# Nanobody design against an archaeal S30EA protein

The target is an archaeal sigma 54 modulation protein/ribosomal protein S30EA, or possibly one domain of it. The site spans a helix face, a short strand and the N-terminal loop. The binder is a 118-residue nanobody, numbered sequentially rather than by an antibody scheme. All structures and binding outcomes here are computed, not measured.

Target sequence: MGKVNQKEFIKFVGIKEEDSFERSQAIAEGEKTFLKLKPIIKSETNLKVHVKAFEVEGRRKKYSVTSMLRSPDHFFEAKSEKWAFLEAVRDSLKTLELTVKRKMKR

Starting nanobody: QVQLVESGGGLVRPGGSLRLSCAASGSTLSDISMGWYRQAPGKQRELVARILLNNDTVYADSVKGRFTISRDNAKNAVYLQMNSLKPEDTAVYYCNAFDYGLGFGYYWGQGTQVTVSS

The predicted pose of the binder on its target:
Amino acid sequence: MGKVNQKEFIKFVGIKEEDSFERSQAIAEGEKTFLKLKPIIKSETNLKVHVKAFEVEGRRKKYSVTSMLRSPDHFFEAKSEKWAFLEAVRDSLKTLELTVKRKMKR
Amino acid sequence: QVQLVESGGGLVRPGGSLRLSCAASGSTLSDISMGWYRQAPGKQRELVARILLNNDTVYADSVKGRFTISRDNAKNAVYLQMNSLKPEDTAVYYCNAFDYGLGFGYYWGQGTQVTVSS
């Protein structure tokens, strides 16, 4: 019987209304980023990805994505806005990755 | 809630092979990513391999080319084929699942021992 580890998790908020294929891709991108960054952050870490969709002048939706990586000793955040859901997620995660690598380079 | 049961561990000589199996129950695999982690005595648990929700795979550098993860959705199971085993691969191997559905969270198996010794 396995135990639930609540201190290490990946959480997506605001993606319920997206296509199931795109949701799976977004979650996989988050998982890839988490797996890359976890060895750099040597403590229990969580990743949260918050997606907000909003209409701009009529019918077109724009996406604002905030990715946050948190551990007991560190907090990193990156934001992206794009017209495509997956582009916003990917860009936010890439920016987060670069931020973490730059700040933890020492 | 997701429950994970590992099997397939054992003692093998260097260069040998083992196949680990992990059966999941309590949720559907459509909302679950699964993988394998290992922990050697005195070391922290580390990622070995993972199948993501989009079926992409991730491997630790130390096992690339030697280990292969696969999934059987009909059986709610994942497998780790371990070839060219080295003494450094000796560890307890844990199945892990992350449930993005109703059971949200990480779930761990109890582990299976793999020992590679001459």

Initially, the binder's CDR2 lies along the target helix from S24 to L35, while CDR3 covers the target's F9, I10 and K11 and reaches toward its N-terminus. The binder's S33, R50 and Y100 all make polar contacts with target E31. Each step edits the best design so far and is compared with it.

## CDR1, CDR2 and the helix face

The S33K mutation in CDR1 is predicted to compromise affinity severely. The serine hydrogen-bonds to target E31, whereas the lysine variant cannot be placed reliably on the target. Although lysine complements glutamate in charge, it may be too long for a spot that serine already reaches.

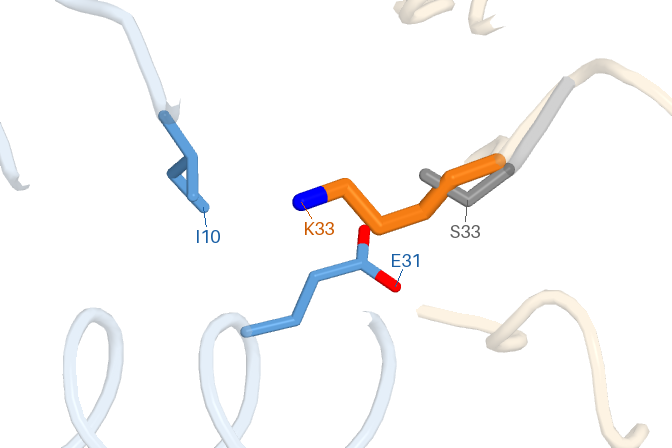
S33K laid onto the earlier pose near target I10 and E31, with the old side chain gray, the new one orange and target residues blue. The close-ups each come from a single predicted structure, whose polar contacts are dashed; the text follows the consensus of the predictions, so the two can differ.

V58L, in CDR2, appears inconsequential for predicted binding. Valine rests against target L35, but the longer leucine only grazes it. The binder's L47 also loses L35, while its R50 gains packing against target E31. Valine stays.

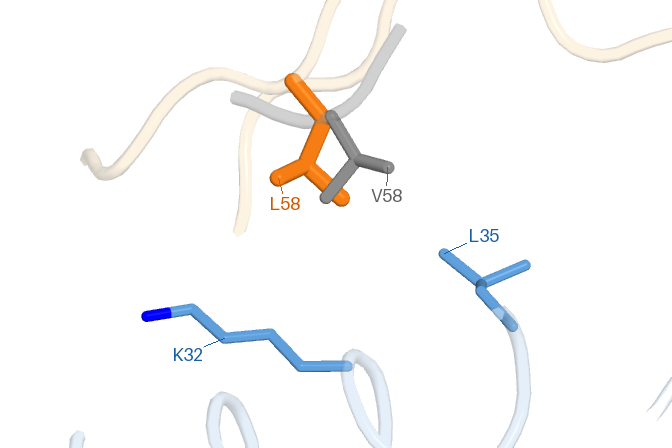
V58L beside target K32 and L35.

Together, D56E in CDR2 and Y100D in CDR3 probably leave the binder holding the target far less tightly, as modelled. D56 forms a salt bridge with target K32, and Y100 contacts target I27 and hydrogen-bonds to E31. The variant has no dependable binding mode. Replacing a ring with an acid near E31 could cause repulsion, but the two edits cannot be separated.

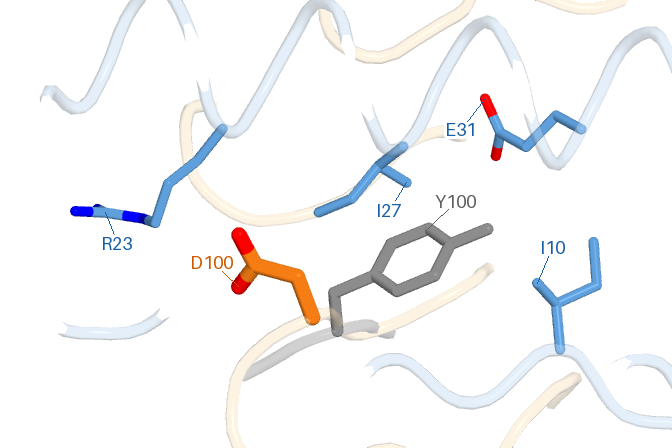
Y100D with target I10, R23, I27 and E31.

The L53A mutation in CDR2 boosts predicted affinity and is carried forward. Alanine keeps leucine's contacts with target S24 and I27. The binder's D31 gains a salt bridge to target R23 and contact with I27, and its N54 reaches target S24, although its F98 loses target F9. Removing leucine may let the neighboring loops settle against the helix.

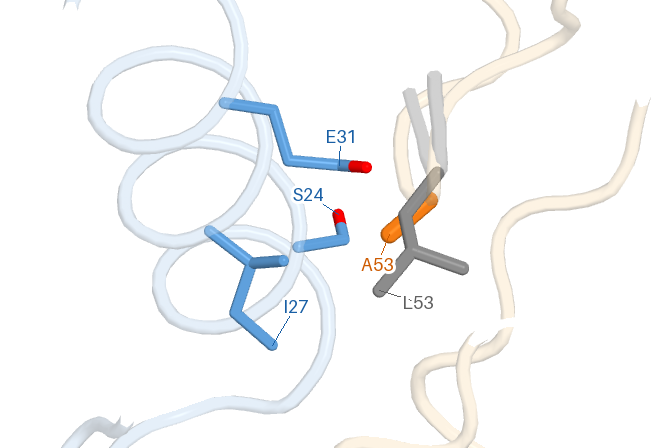
L53A with target S24, I27 and E31.

## Between the strand and the helix

Y100H appears detrimental to predicted binding. In the best design so far, Y100 touches target I10, F12, I27 and E31 and hydrogen-bonds to E31. Histidine retains only F12 and I27, suggesting that its smaller ring cannot span the site. The binder's R50 also loses its E31 salt bridge, and its Y106 loses contact with target F9 and a hydrogen bond to the I10 backbone.

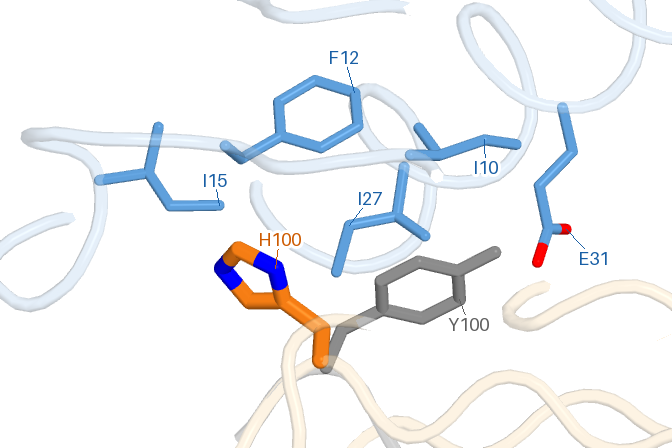
Y100H among target I10, F12, I15, I27 and E31.

Y100F is likewise expected to leave the binder less tightly bound. Phenylalanine keeps target I10, I27 and E31, but loses F12 and has no hydroxyl to bond with E31. The binder's A53 backbone gains a hydrogen bond to E31, while its Y106 again loses the bond to target I10. Tyrosine's hydroxyl therefore seems to contribute beyond the ring itself.

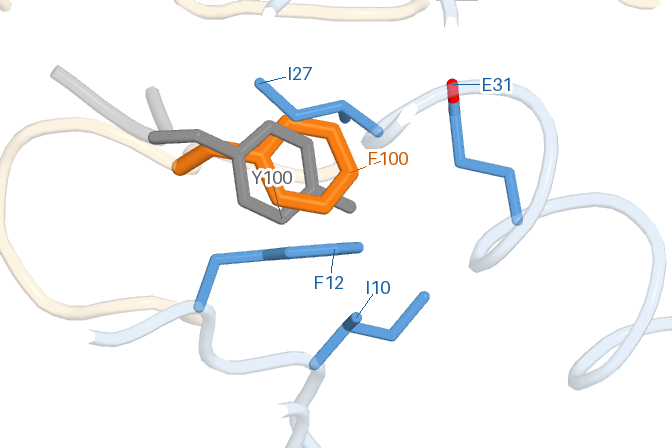
Y100F with target I10, F12, I27 and E31.

The paired CDR2 edits A53Y and N54S sharply compromise predicted affinity. Beforehand, A53 sits against target S24 and I27, while N54 touches S24, Q25 and A28 and hydrogen-bonds to Q25. Afterward, no credible complex emerges. Tyrosine may crowd the helix, or serine may fall short of Q25.

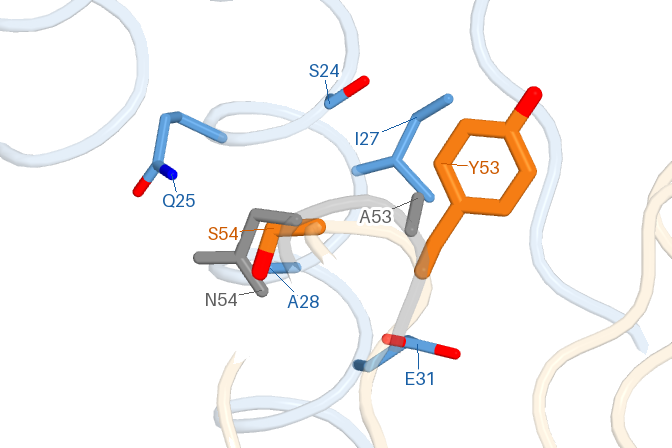
A53Y and N54S along target S24, Q25, I27, A28 and E31.

D56N with Y100E appears highly detrimental to predicted binding, and the variant's placement is uncertain. Asparagine lacks the charge that pairs with target K32, while glutamate replaces the ring between target I10 and I27 with an acid near E31. Either could be responsible, though both variants with an acid at binder position 100 fare very poorly.

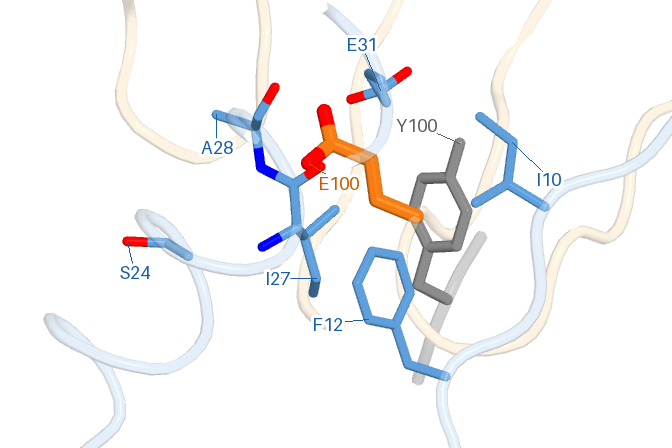
Y100E laid onto the earlier pose among target I10, F12, S24, I27, A28 and E31.

## The two ends of CDR3

Y107L probably leaves the binder less tightly bound, according to the prediction. At the end of CDR3, tyrosine lies against target G2 and K3, whereas leucine keeps only K3. The binder's Y100 loses packing against target E31, and its Y106 loses target F9 and the I10 backbone bond. The ring may help position the rest of the loop.

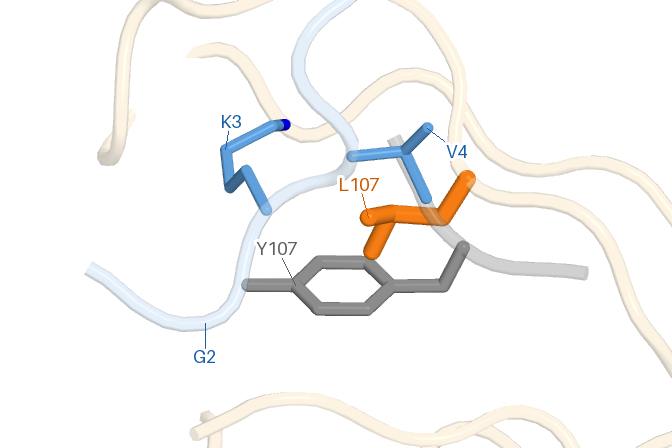
Y107L near target G2, K3 and V4.

The Y107R mutation also compromises predicted affinity. Arginine makes no lasting contact in place of those with target G2 and K3, the binder shifts, and its Y106 loses the same strand contacts. A flexible, positive side chain seems a poor substitute for a ring beside the target's lysine.

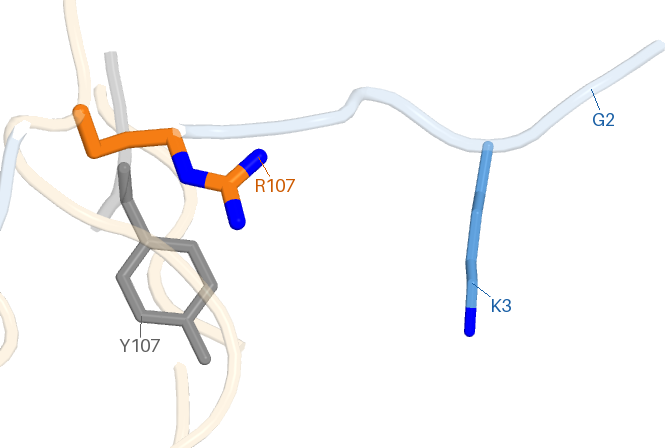
Y107R near target G2 and K3.

F98W, near the start of CDR3, appears beneficial to predicted binding and is kept. Phenylalanine by now only brushes target E31, whereas tryptophan reaches I10, E31 and F34, plausibly filling hydrophobic space between strand and helix. The binder's A53 gains a backbone hydrogen bond to E31 but loses target S24. The salt bridge from binder R50 to E31 disappears, so it seems dispensable here.

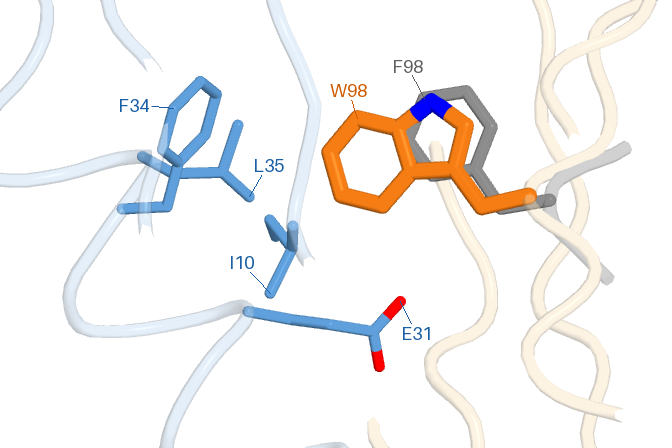
F98W with target I10, E31, F34 and L35.

Y107D is expected to leave the binder holding on less tightly. Aspartate touches target G2 and hydrogen-bonds to its backbone, but gives up K3 despite the complementary charge. The binder's A53 regains target S24, while its Y106 again loses F9 and the I10 bond. That loss accompanies every replacement of Y107, consistent with the tyrosine supporting its neighbor.

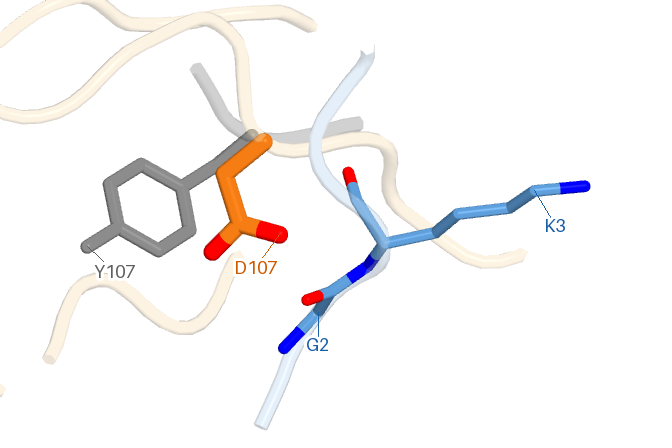
Y107D near target G2 and K3.

## CDR2 and CDR3 across the site

The D56Y mutation compromises predicted affinity. Aspartate lies against target K32 and forms a salt bridge with it, while tyrosine hardly meets it. Elsewhere, binder D31 loses packing against target R23, and binder Y106 trades target Q6 and F9 for V4 and E8. The lost charge pair is the simplest explanation.

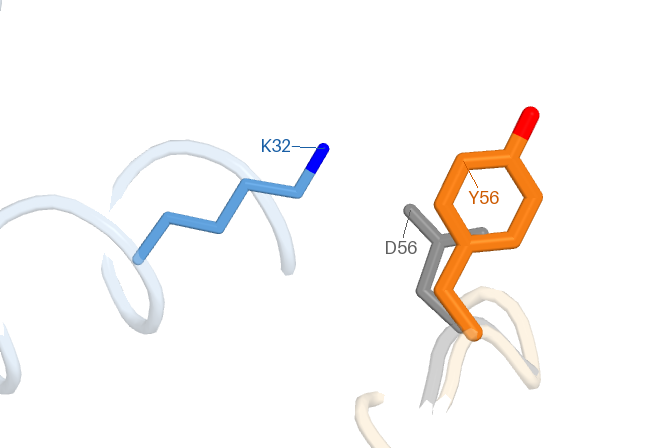
D56Y beside target K32.

A53I with Y106E appears beneficial to predicted binding, and both edits are carried forward. Isoleucine keeps alanine's contact with target I27 and backbone bond to E31, and adds packing against S24, A28 and E31. Its branched shape may suit the helix, since size alone cannot explain the earlier advantage of alanine over leucine.

At binder position 106, tyrosine's contacts with target V4, Q6, F9 and I10 give way to glutamate's packing and hydrogen bonds with N5, including one between backbones. The new acid also sits close to target E8, a possible source of repulsion. The binder's L47 and V58 gain target L35 and its Y107 gains V4, while its D31 loses R23 and its Y100 loses F12. Neither edit can be credited alone.

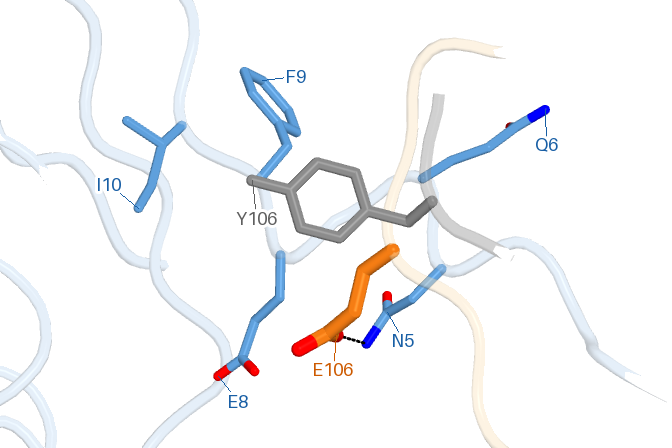
Y106E with target N5, Q6, E8, F9 and I10.

I53N with F104Y probably leaves the binder far less tightly bound, as computed, and yields no trustworthy complex. I53 covers the target helix, and F104 in CDR3 covers target F9, I10 and K11. Both edits introduce polar groups into packed surfaces, which may be costly, but their shares are unknown.

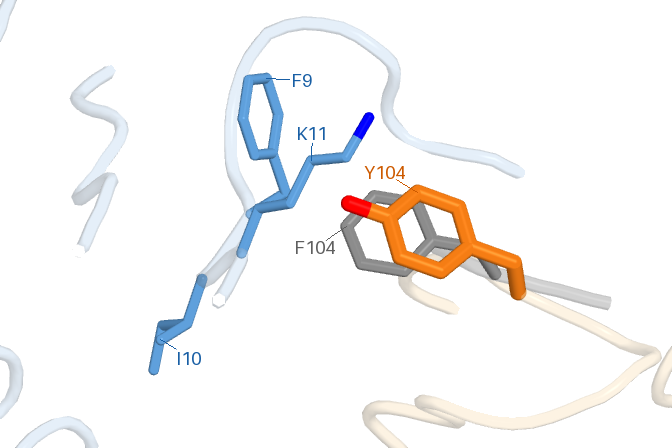
F104Y laid onto the earlier pose by target F9, I10 and K11.

The Y100W mutation is predicted to compromise affinity drastically. Tyrosine fits against target I10, I27 and E31 and hydrogen-bonds to E31, while the tryptophan variant finds no reliable placement. The larger ring may not fit, and it lacks the hydroxyl.

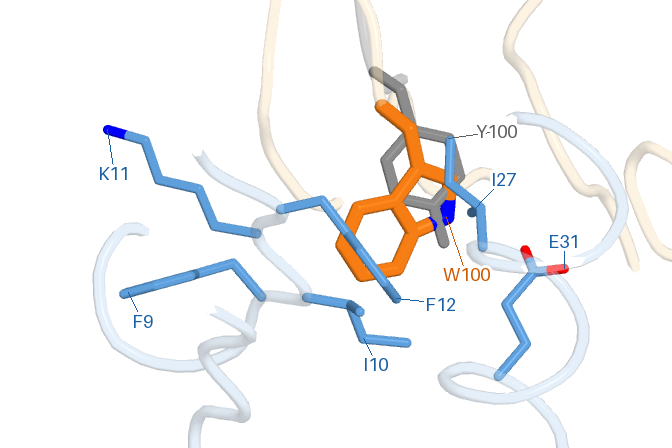
Y100W laid onto the earlier pose among target F9, I10, K11, F12, I27 and E31.

L52V, in CDR2, appears strongly detrimental to predicted binding. Leucine spans target A28, E31 and K32, but valine reaches only E31. The binder's N54 also loses target S24, and its E106 loses packing and a hydrogen bond with target N5. Leucine's reach may help seat the whole binder.

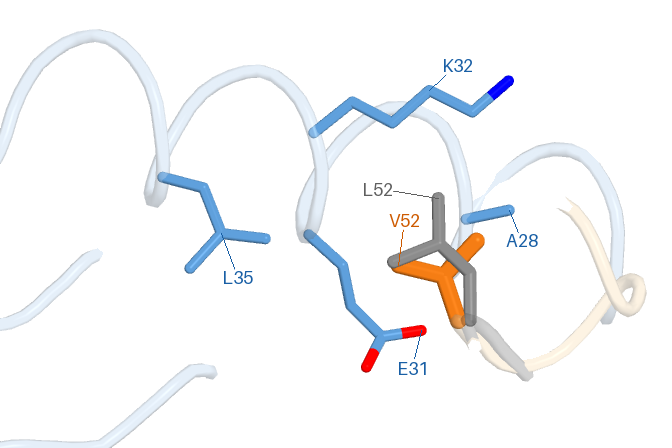
L52V with target A28, E31, K32 and L35.

## The whole interface

The best design overall differs from the start by L53I, F98W and Y106E. Its predicted binding is far better, and its interface is modelled with confidence.

Final nanobody: QVQLVESGGGLVRPGGSLRLSCAASGSTLSDISMGWYRQAPGKQRELVARILINNDTVYADSVKGRFTISRDNAKNAVYLQMNSLKPEDTAVYYCNAWDYGLGFGEYWGQGTQVTVSS

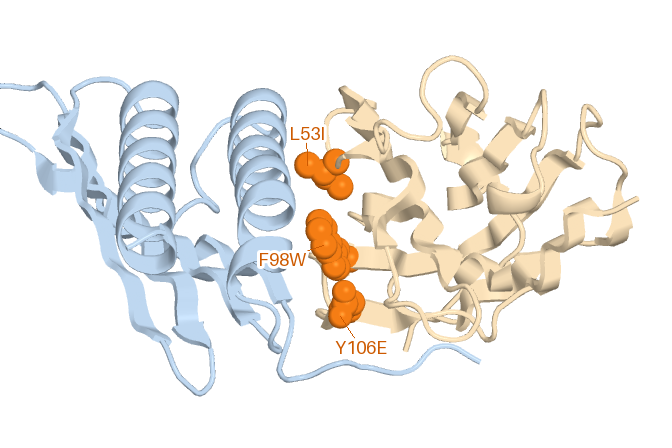
The final complex, with the target pale blue, the binder pale orange and side chains that differ from the start as orange spheres.

## What this target wants

Along the target helix, the predictions favor leucine at binder position 52 and an acid at 56 to pair with target K32. At binder position 53, alanine improves on leucine, and isoleucine is favored in combination with E106. Binder N54 supplies a hydrogen bond to target Q25, while position 58 accepts valine or leucine.

Around target E31, they favor the binder's small S33 and, specifically, Y100, whose ring and hydroxyl no tested replacement matches. Tryptophan suits binder position 98, where it finally reaches target I10, E31, F34 and L35. The binder's F104 covers the strand and its Y107 meets the N-terminal loop. Binder E106 bonds to target N5, though its own benefit is unproven.

The predictions argue against lengthening binder S33 to lysine, shortening L52, removing the charge at 56, or replacing Y100 or Y107. Acids at binder position 100, tyrosine or asparagine at 53, serine at 54 and tyrosine at 104 also warrant caution, although these are tested only in pairs.